Student: The target is a HIT domain-containing protein from Glaciecola, or possibly one domain of it.

Its sequence is: MKFELDQRLQNDSFFVYKLPLSQVRLINDRQFIWCVLIPEINNITEIIELNEAQQAALWQESAMLSRALQKGFYPDKLNVAAIGNIVSQLHVHHLCRFKVDIAWPAPVWGRQPMVGYEENKHGMLSEKISKLLKEQQSL

The starting design, a 63-residue minibinder, is: GNEELIKEIYRKGVERGVTEPAELIVAMKEVLHDRLSPKEQVKLIAKNLATILKAVKEALANQ

Co-folded model of the target and the binder:
Amino acid sequence: MKFELDQRLQNDSFFVYKLPLSQVRLINDRQFIWCVLIPEINNITEIIELNEAQQAALWQESAMLSRALQKGFYPDKLNVAAIGNIVSQLHVHHLCRFKVDIAWPAPVWGRQPMVGYEENKHGMLSEKISKLLKEQQSL
Amino acid sequence: GNEELIKEIYRKGVERGVTEPAELIVAMKEVLHDRLSPKEQVKLIAKNLATILKAVKEALANQ
């Protein structure tokens, strides 16, 4: 059965890269370097609904994304979280935090409206993240 | 000194077409991460972000 991405996730983000289990997307908010990792399995809302092999794959893919973000952007901290109160389809946030970012030290969820990328900026950023993820797969 | 680091950040910002604070912070971190302590990095970024961003945007507007 074909994986169906939640419409709000699709509308609020840009495709970046496909890993073996998950796709990576860039959240359309230029105030942060903000990705979500989405296991391509229908009808999954919680991590524990994945089988053991899928959970292991998810954590390895999270580690790959985290290493890519650290290497590419030198964040002061990564925030990694599964929230899902509005969009229940399982998606795991991975975002770079900087001590000088607009929300520090607060979590970004529910603080301020998204500020979308200018047309050409998200493409260049997506390409950078995609390249870094491809490098992580080769390790 | 810091003046050379600021010039390098400025040049990188112009080269990349930086227009937003988050973009410039990343460029600054790239220049600073292996040259200053974490505390020094935060201080330099916080002190210079607005000024460098304005200069970069003005340079881009004149191209």
């Amino acid at each position: 059965m074909k994986f169906e991405l939640d419409q709000r996730l699709q509308n609020d983000s840009f495709f970046v890269y496909k890993l073996p289990l998950s796709q990576v997307r860039l959240i359309n908010d230029r105030q942060f370097i903000w990705c979500v990792l989405i296991p391509e399995i229908n009808n999954i809302t919680e991590i524990i609904e994945l089988n053991e092999a899928q959970q292991a794959a998810l954590w390895q893919e999270s580690a790959m994304l985290s290493r890519a973000l650290q290497k590419g952007f030198y964040p002061d901290k990564l925030n990694v979280a599964a929230i899902g109160n509005i969009v229940s389809q399982l998606h795991v946030h991975h975002l770079c935090r900087f001590k000088v970012d607009i929300a520090w030290p607060a979590p970004v969820w529910g603080r301020q409206p998204m500020v979308g990328y200018e047309e050409n900026k998200h493409g260049m950023l997506s390409e950078k993240i995609s390249k870094l993820l491809k490098e992580q797969q080769s390790l | 000194g810091n003046e050379e680091l600021i010039k390098e950040i400025y040049r990188k910002g112009v080269e990349r077409g930086v227009t937003e604070p988050a973009e410039l912070i990343v460029a600054m971190k790239e220049v600073l991460h292996d040259r200053l302590s974490p505390k020094e990095q935060v201080k330099l970024i916080a002190k210079n972000l607005a000024t460098i961003l304005k200069a970069v945007k003005e340079a881009l507007a004149n191209q």

Where on the target does it sit?

Tutor: The site includes the target's loop residues Arg30, Gln31, Phe32, Tyr74 and Phe98 through Asp101, strand residues Ile33 and Asp76, and helical residues Gly72, Phe73, Lys121 and Lys128. All the structures and binding outcomes we discuss are computer predictions, not measurements. Each candidate is compared with the parent sequence, the best design so far.

Student: The first candidate combines p.Thr19Tyr and p.Glu30Phe. The binder's loop residue Thr19 grazes the target's Glu118 and Lys121, while its Glu30, in helix 2, rests against target Tyr74 and forms a salt bridge with Lys128. What happens?

Tutor: By the model, this candidate is far less likely to bind. It has no reliable placement, so its contacts are unknown. Phenylalanine cannot form a salt bridge, but either substitution could be responsible.

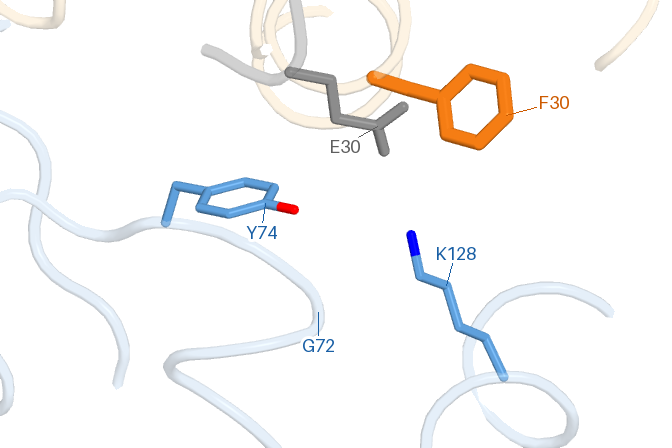
The p.Glu30Phe substitution near target Gly72, Tyr74 and Lys128, with the old side chain gray, the new one orange and target residues blue. The close-ups each come from a single predicted structure, whose polar contacts are dashed; the description keeps to bonds found in a majority of the models.

Student: What about p.Glu30Val alone, replacing that same partner of target Tyr74 and Lys128?

Tutor: Predicted binding becomes less likely, and the pose is again uncertain. Valine is short, uncharged and less comfortable in a helix, so it may lack the reach and chemistry that suit glutamate here.

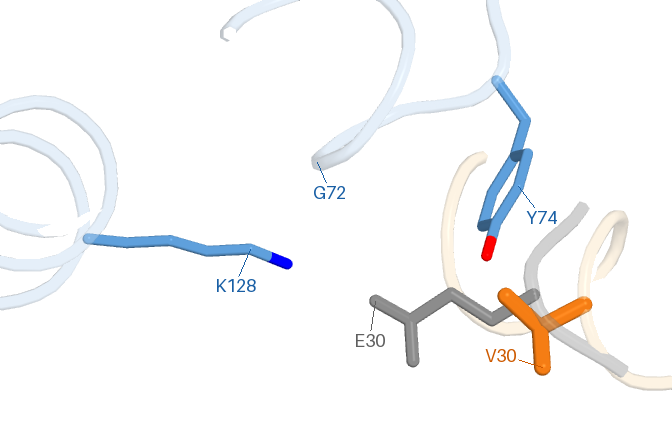
Close-up of p.Glu30Val with target Gly72, Tyr74 and Lys128.

Student: Suppose p.Glu30Asp comes with p.Lys29Arg. The binder's Lys29 lies against target Tyr74 and Phe98 and pairs with Asp76.

Tutor: The model rates that pair less likely to bind and cannot place it with confidence. Both charges are preserved, so length and shape probably matter, though I cannot separate the shorter acid from the bulkier base.

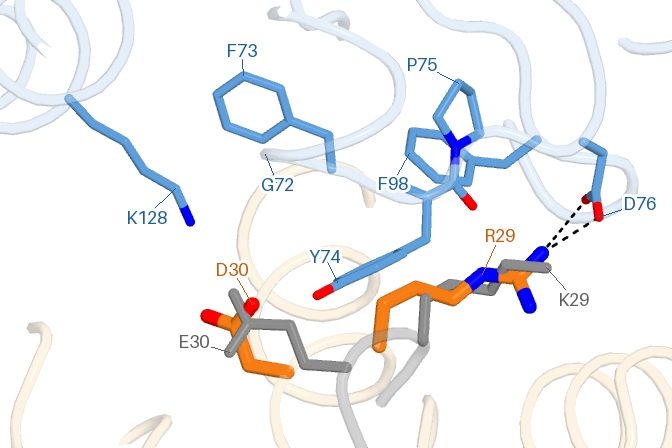
The p.Lys29Arg and p.Glu30Asp substitutions among target residues including Tyr74, Asp76, Phe98 and Lys128.

Student: How does p.Lys43Glu fare? Lys43, in binder helix 3, has no consistent contact with the target.

Tutor: The modelled chance of binding is about the same. Glutamate makes no lasting contact either, which probably explains why the reversed charge is tolerated.

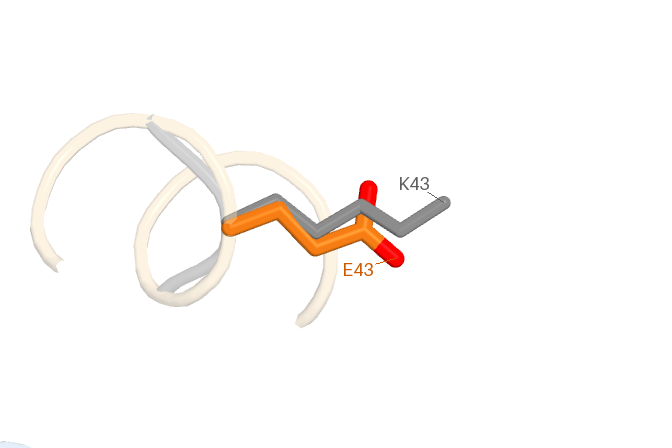
Close-up of p.Lys43Glu, with no target residue near enough to draw.

Student: Next door is p.Val42Ser. The binder's Val42 leans on target Lys99.

Tutor: That candidate is about as likely to bind as the parent sequence, by the model. Serine only brushes target Asp76, Lys99 and Val100, suggesting that valine's contact contributes little.

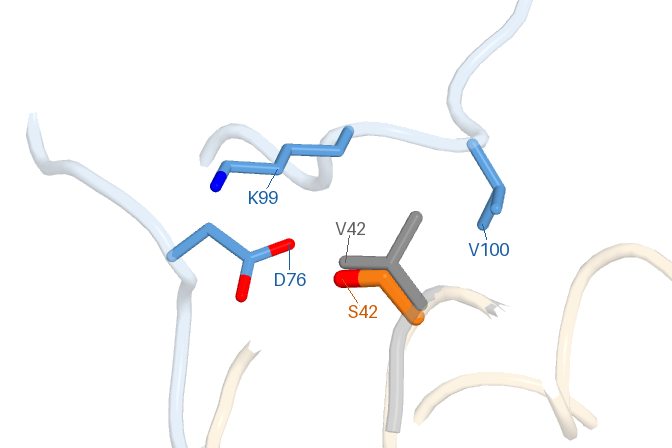
The p.Val42Ser substitution beside target Asp76, Lys99 and Val100.

Student: And p.Leu49Asp? Leu49, also in binder helix 3, makes no regular contact with the target.

Tutor: Binding is far less likely in the prediction, and no dependable pose emerges. Target contacts do not explain this. Leucine may help hold the binder's helices together, and a charge in such a hydrophobic setting would be costly.

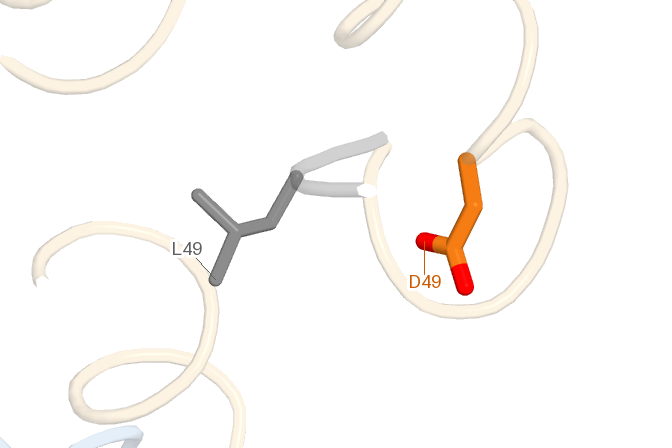
The p.Leu49Asp variant laid onto the parent sequence's pose, with no target residue close enough to show.

Student: Now take p.Gly17Ser with p.Ala46Thr. The binder's loop residue Gly17 hydrogen-bonds through its backbone to target Lys121, and Ala46 in helix 3 just reaches target Val100.

Tutor: The model sees little difference. Serine keeps the backbone bond, which needs no particular side chain, and threonine keeps the light touch. The salt bridge from binder Glu30 to target Lys128 disappears, so that bridge alone may not explain glutamate's value.

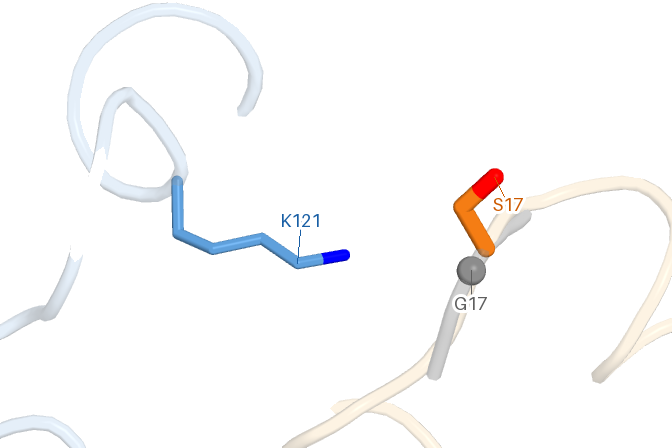
Close-up of p.Gly17Ser with target Lys121.

Student: What does p.Ile25Thr do? Ile25, in binder helix 2, sits against target Phe98 and Val100.

Tutor: It leaves the predicted likelihood of binding essentially unchanged. Threonine, also branched near the backbone, keeps both contacts. Binder Lys29 gains a hydrogen bond to the backbone of target Tyr74, and binder Glu20 no longer lies near the like-charged target Glu118, without net benefit.

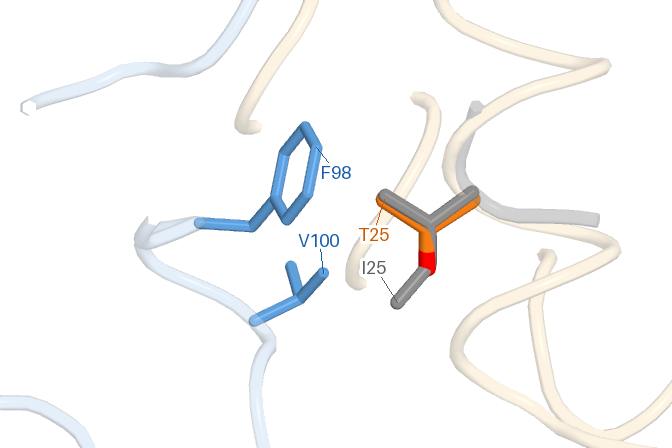
The p.Ile25Thr substitution against target Phe98 and Val100.

Student: The parent sequence is still the starting design, with Glu30 contacting target Tyr74 and Lys128. What about p.Glu30Arg?

Tutor: The model finds it far less likely to bind and gives no trustworthy pose. Arginine would bring positive charge toward target Lys128, so repulsion plausibly adds to the loss of glutamate's fit.

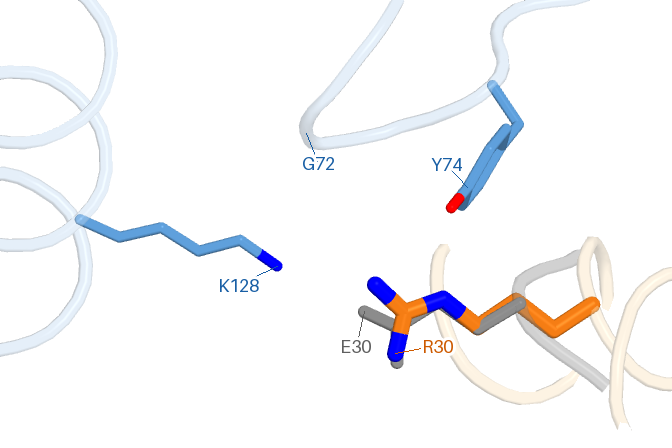
Close-up of p.Glu30Arg with target Gly72, Tyr74 and Lys128.

Student: Then comes p.Ala22Leu, in binder helix 2, where alanine touches target Gln31.

Tutor: This candidate is far more likely to bind, by the model, and becomes the parent sequence. Leucine keeps the contact with target Gln31 and reaches Phe32 and Phe98. It probably covers a hydrophobic patch that alanine is too small to fill.

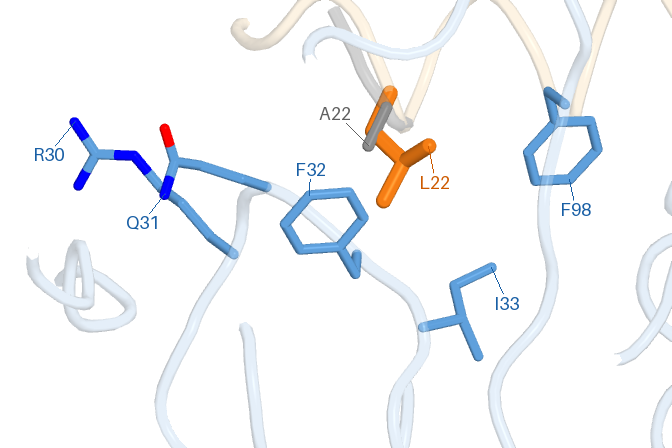
The p.Ala22Leu substitution amid target Arg30, Gln31, Phe32, Ile33 and Phe98.

Student: On that background, what about p.Glu20Asp? The binder's loop residue Glu20 lies along target Arg30 and forms a salt bridge with it, while sitting near target Glu118.

Tutor: Predicted binding is more likely, so this substitution is carried forward too. Aspartate keeps the bridge, rests less against the arginine and is no longer close to Glu118. The shorter acid may preserve attraction while easing repulsion, although losing that proximity brings no gain in the p.Ile25Thr candidate.

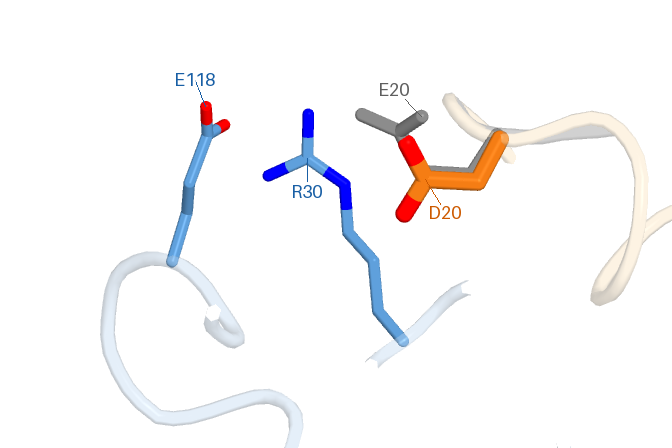
Close-up of p.Glu20Asp with target Arg30 and Glu118.

Student: How about p.Ile45Thr? Ile45, in binder helix 3, presses against target Val100.

Tutor: By the model, the chance of binding falls sharply. Threonine has no stable target contact, and target Lys121 loses both its hydrogen bond to binder Gly17 and its snug contact with binder Glu23. The larger hydrophobic side chain may help seat the whole binder.

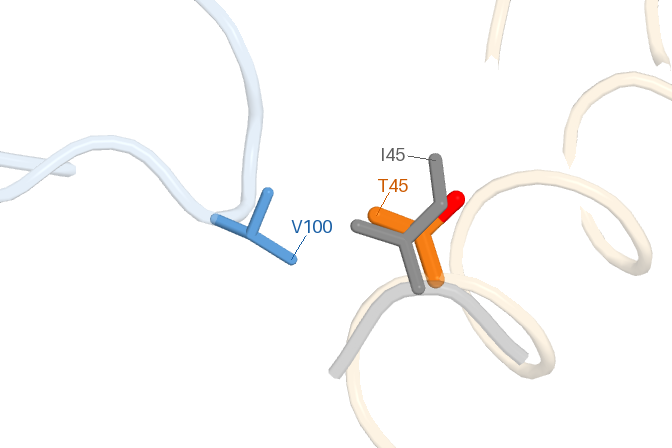
The p.Ile45Thr substitution near target Val100.

Student: And p.Ala27Leu, in binder helix 2, where alanine has no persistent target contact?

Tutor: It is neither more nor less likely to bind, as far as the model can tell. Leucine finds no partner on the target, so its bulk seems to add nothing. Elsewhere, binder Val26 regains a contact with target Phe98 that the starting design has, and binder Glu30 loses its bridge to target Lys128.

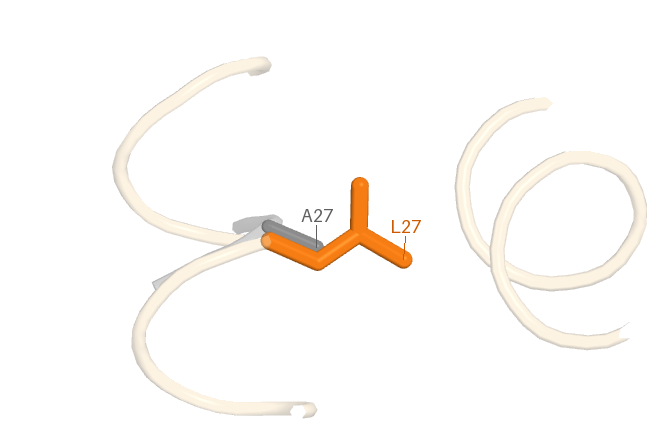
Close-up of p.Ala27Leu, with no target residue within drawing range.

Student: Another candidate pairs p.Leu22Met with p.Lys39Glu. In the parent sequence, Leu22 now contacts target Gln31, Phe32, Ile33 and Phe98, while Lys39 in helix 3 has no steady partner on the target.

Tutor: The model judges it more likely to bind, making it the new parent sequence. Methionine keeps leucine's contacts, Glu39 stays clear of the target, and binder Asp20 settles against target Arg30. Methionine's flexibility might improve the fit, or the charge reversal might help indirectly, but neither substitution can claim the credit alone.

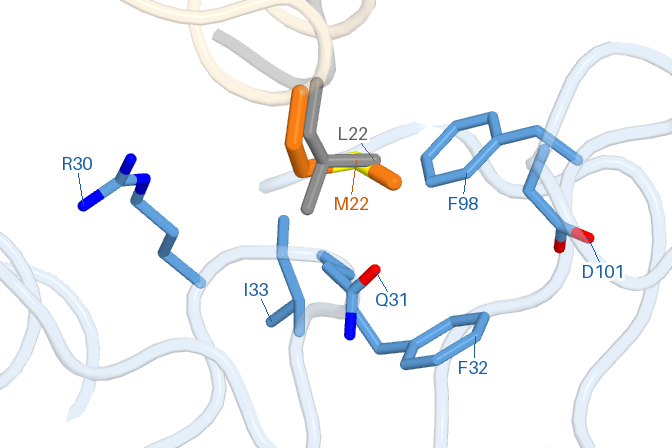
The p.Leu22Met substitution with target Arg30, Gln31, Phe32, Ile33, Phe98 and Asp101.

Student: What if p.Met22Gln replaces that methionine, which lies against target Gln31, Phe32, Ile33 and Phe98?

Tutor: Binding becomes less likely, by the model. Glutamine loses Phe98 while keeping the other contacts, and binder Lys29 loses the hydrogen bond it now makes to the backbone of target Tyr74. The two side chains are similar in length, so glutamine's polar amide probably suits this patch poorly.

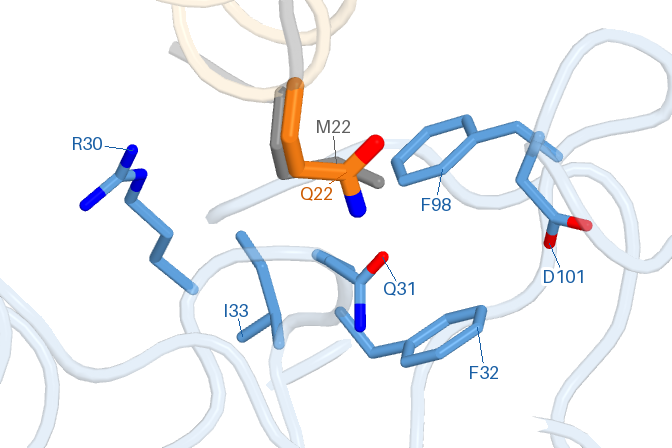
Close-up of p.Met22Gln among target Arg30, Gln31, Phe32, Ile33, Phe98 and Asp101.

Student: What about p.Ala46Pro, where the binder's alanine skims target Val100?

Tutor: The prediction makes it less likely to bind. Proline contacts Val100 more fully, but binder Lys29 and His33 both lose hydrogen bonds to target Tyr74. Threonine is tolerated here alongside p.Gly17Ser, so the likely trouble is proline distorting helix 3.

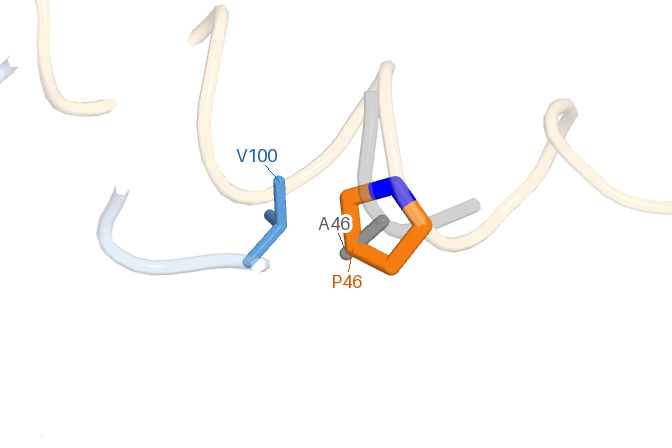
The p.Ala46Pro substitution beside target Val100.

Student: And p.Glu23Lys? Glu23, in binder helix 2, lies against target Lys121 and forms a salt bridge with it.

Tutor: That candidate is much less likely to bind, according to the model. The new lysine hardly meets Lys121, and the backbone hydrogen bond from binder Gly17 goes too. Repulsion between the lysines probably disrupts both interactions.

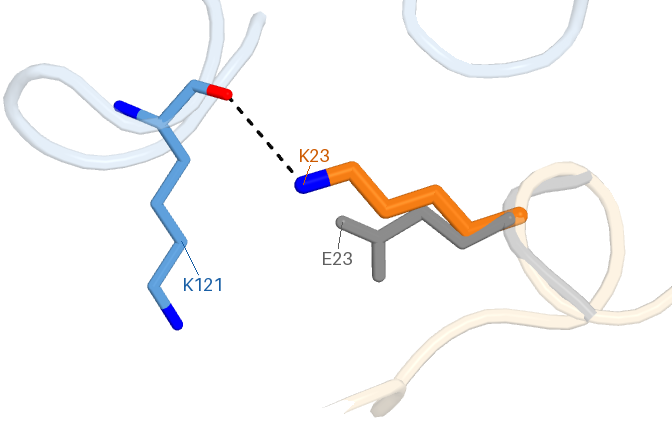
Close-up of p.Glu23Lys with target Lys121.

Student: Which design is best overall?

Tutor: The one carrying p.Glu20Asp, p.Ala22Met and p.Lys39Glu. By the model, it is far more likely to bind than the starting design, and its interface is predicted with confidence.

Its sequence is: GNEELIKEIYRKGVERGVTDPMELIVAMKEVLHDRLSPEEQVKLIAKNLATILKAVKEALANQ

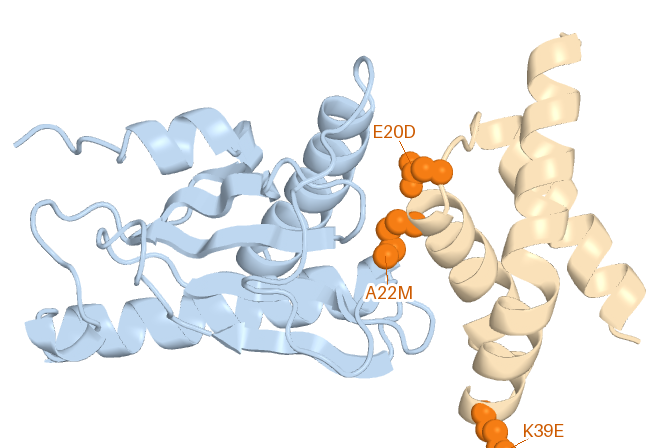
The whole final complex, with the target pale blue, the binder pale orange and side chains that differ from the start as orange spheres.

Student: So what does this target want from a binder?

Tutor: The predictions favor a sizeable hydrophobic side chain, methionine or leucine, at binder position 22, against target Gln31, Phe32, Ile33 and Phe98. They also favor isoleucine at binder position 45, against target Val100. Binder Ile25 and Val26 extend the hydrophobic contact, with Val26 meeting target Ile33 and Phe73, though position 25 accepts threonine.

Around these, they favor acids facing the target's basic residues: Glu23 by Lys121, Glu30 by Lys128 and Tyr74, and the shorter Asp20 by Arg30, although that last pair ends up touching without a clear salt bridge. The binder's Gly17 backbone also holds target Lys121, its Lys29 pairs with target Asp76, and both its Lys29 and His33 hydrogen-bond to target Tyr74.

Binder positions 27, 42 and 43 tolerate the substitutions tried. The predictions argue against positive charge at binder positions 23 and 30, valine at 30, glutamine at 22, threonine at 45, proline at 46 and aspartate at 49, even though that last position makes no steady contact with the target.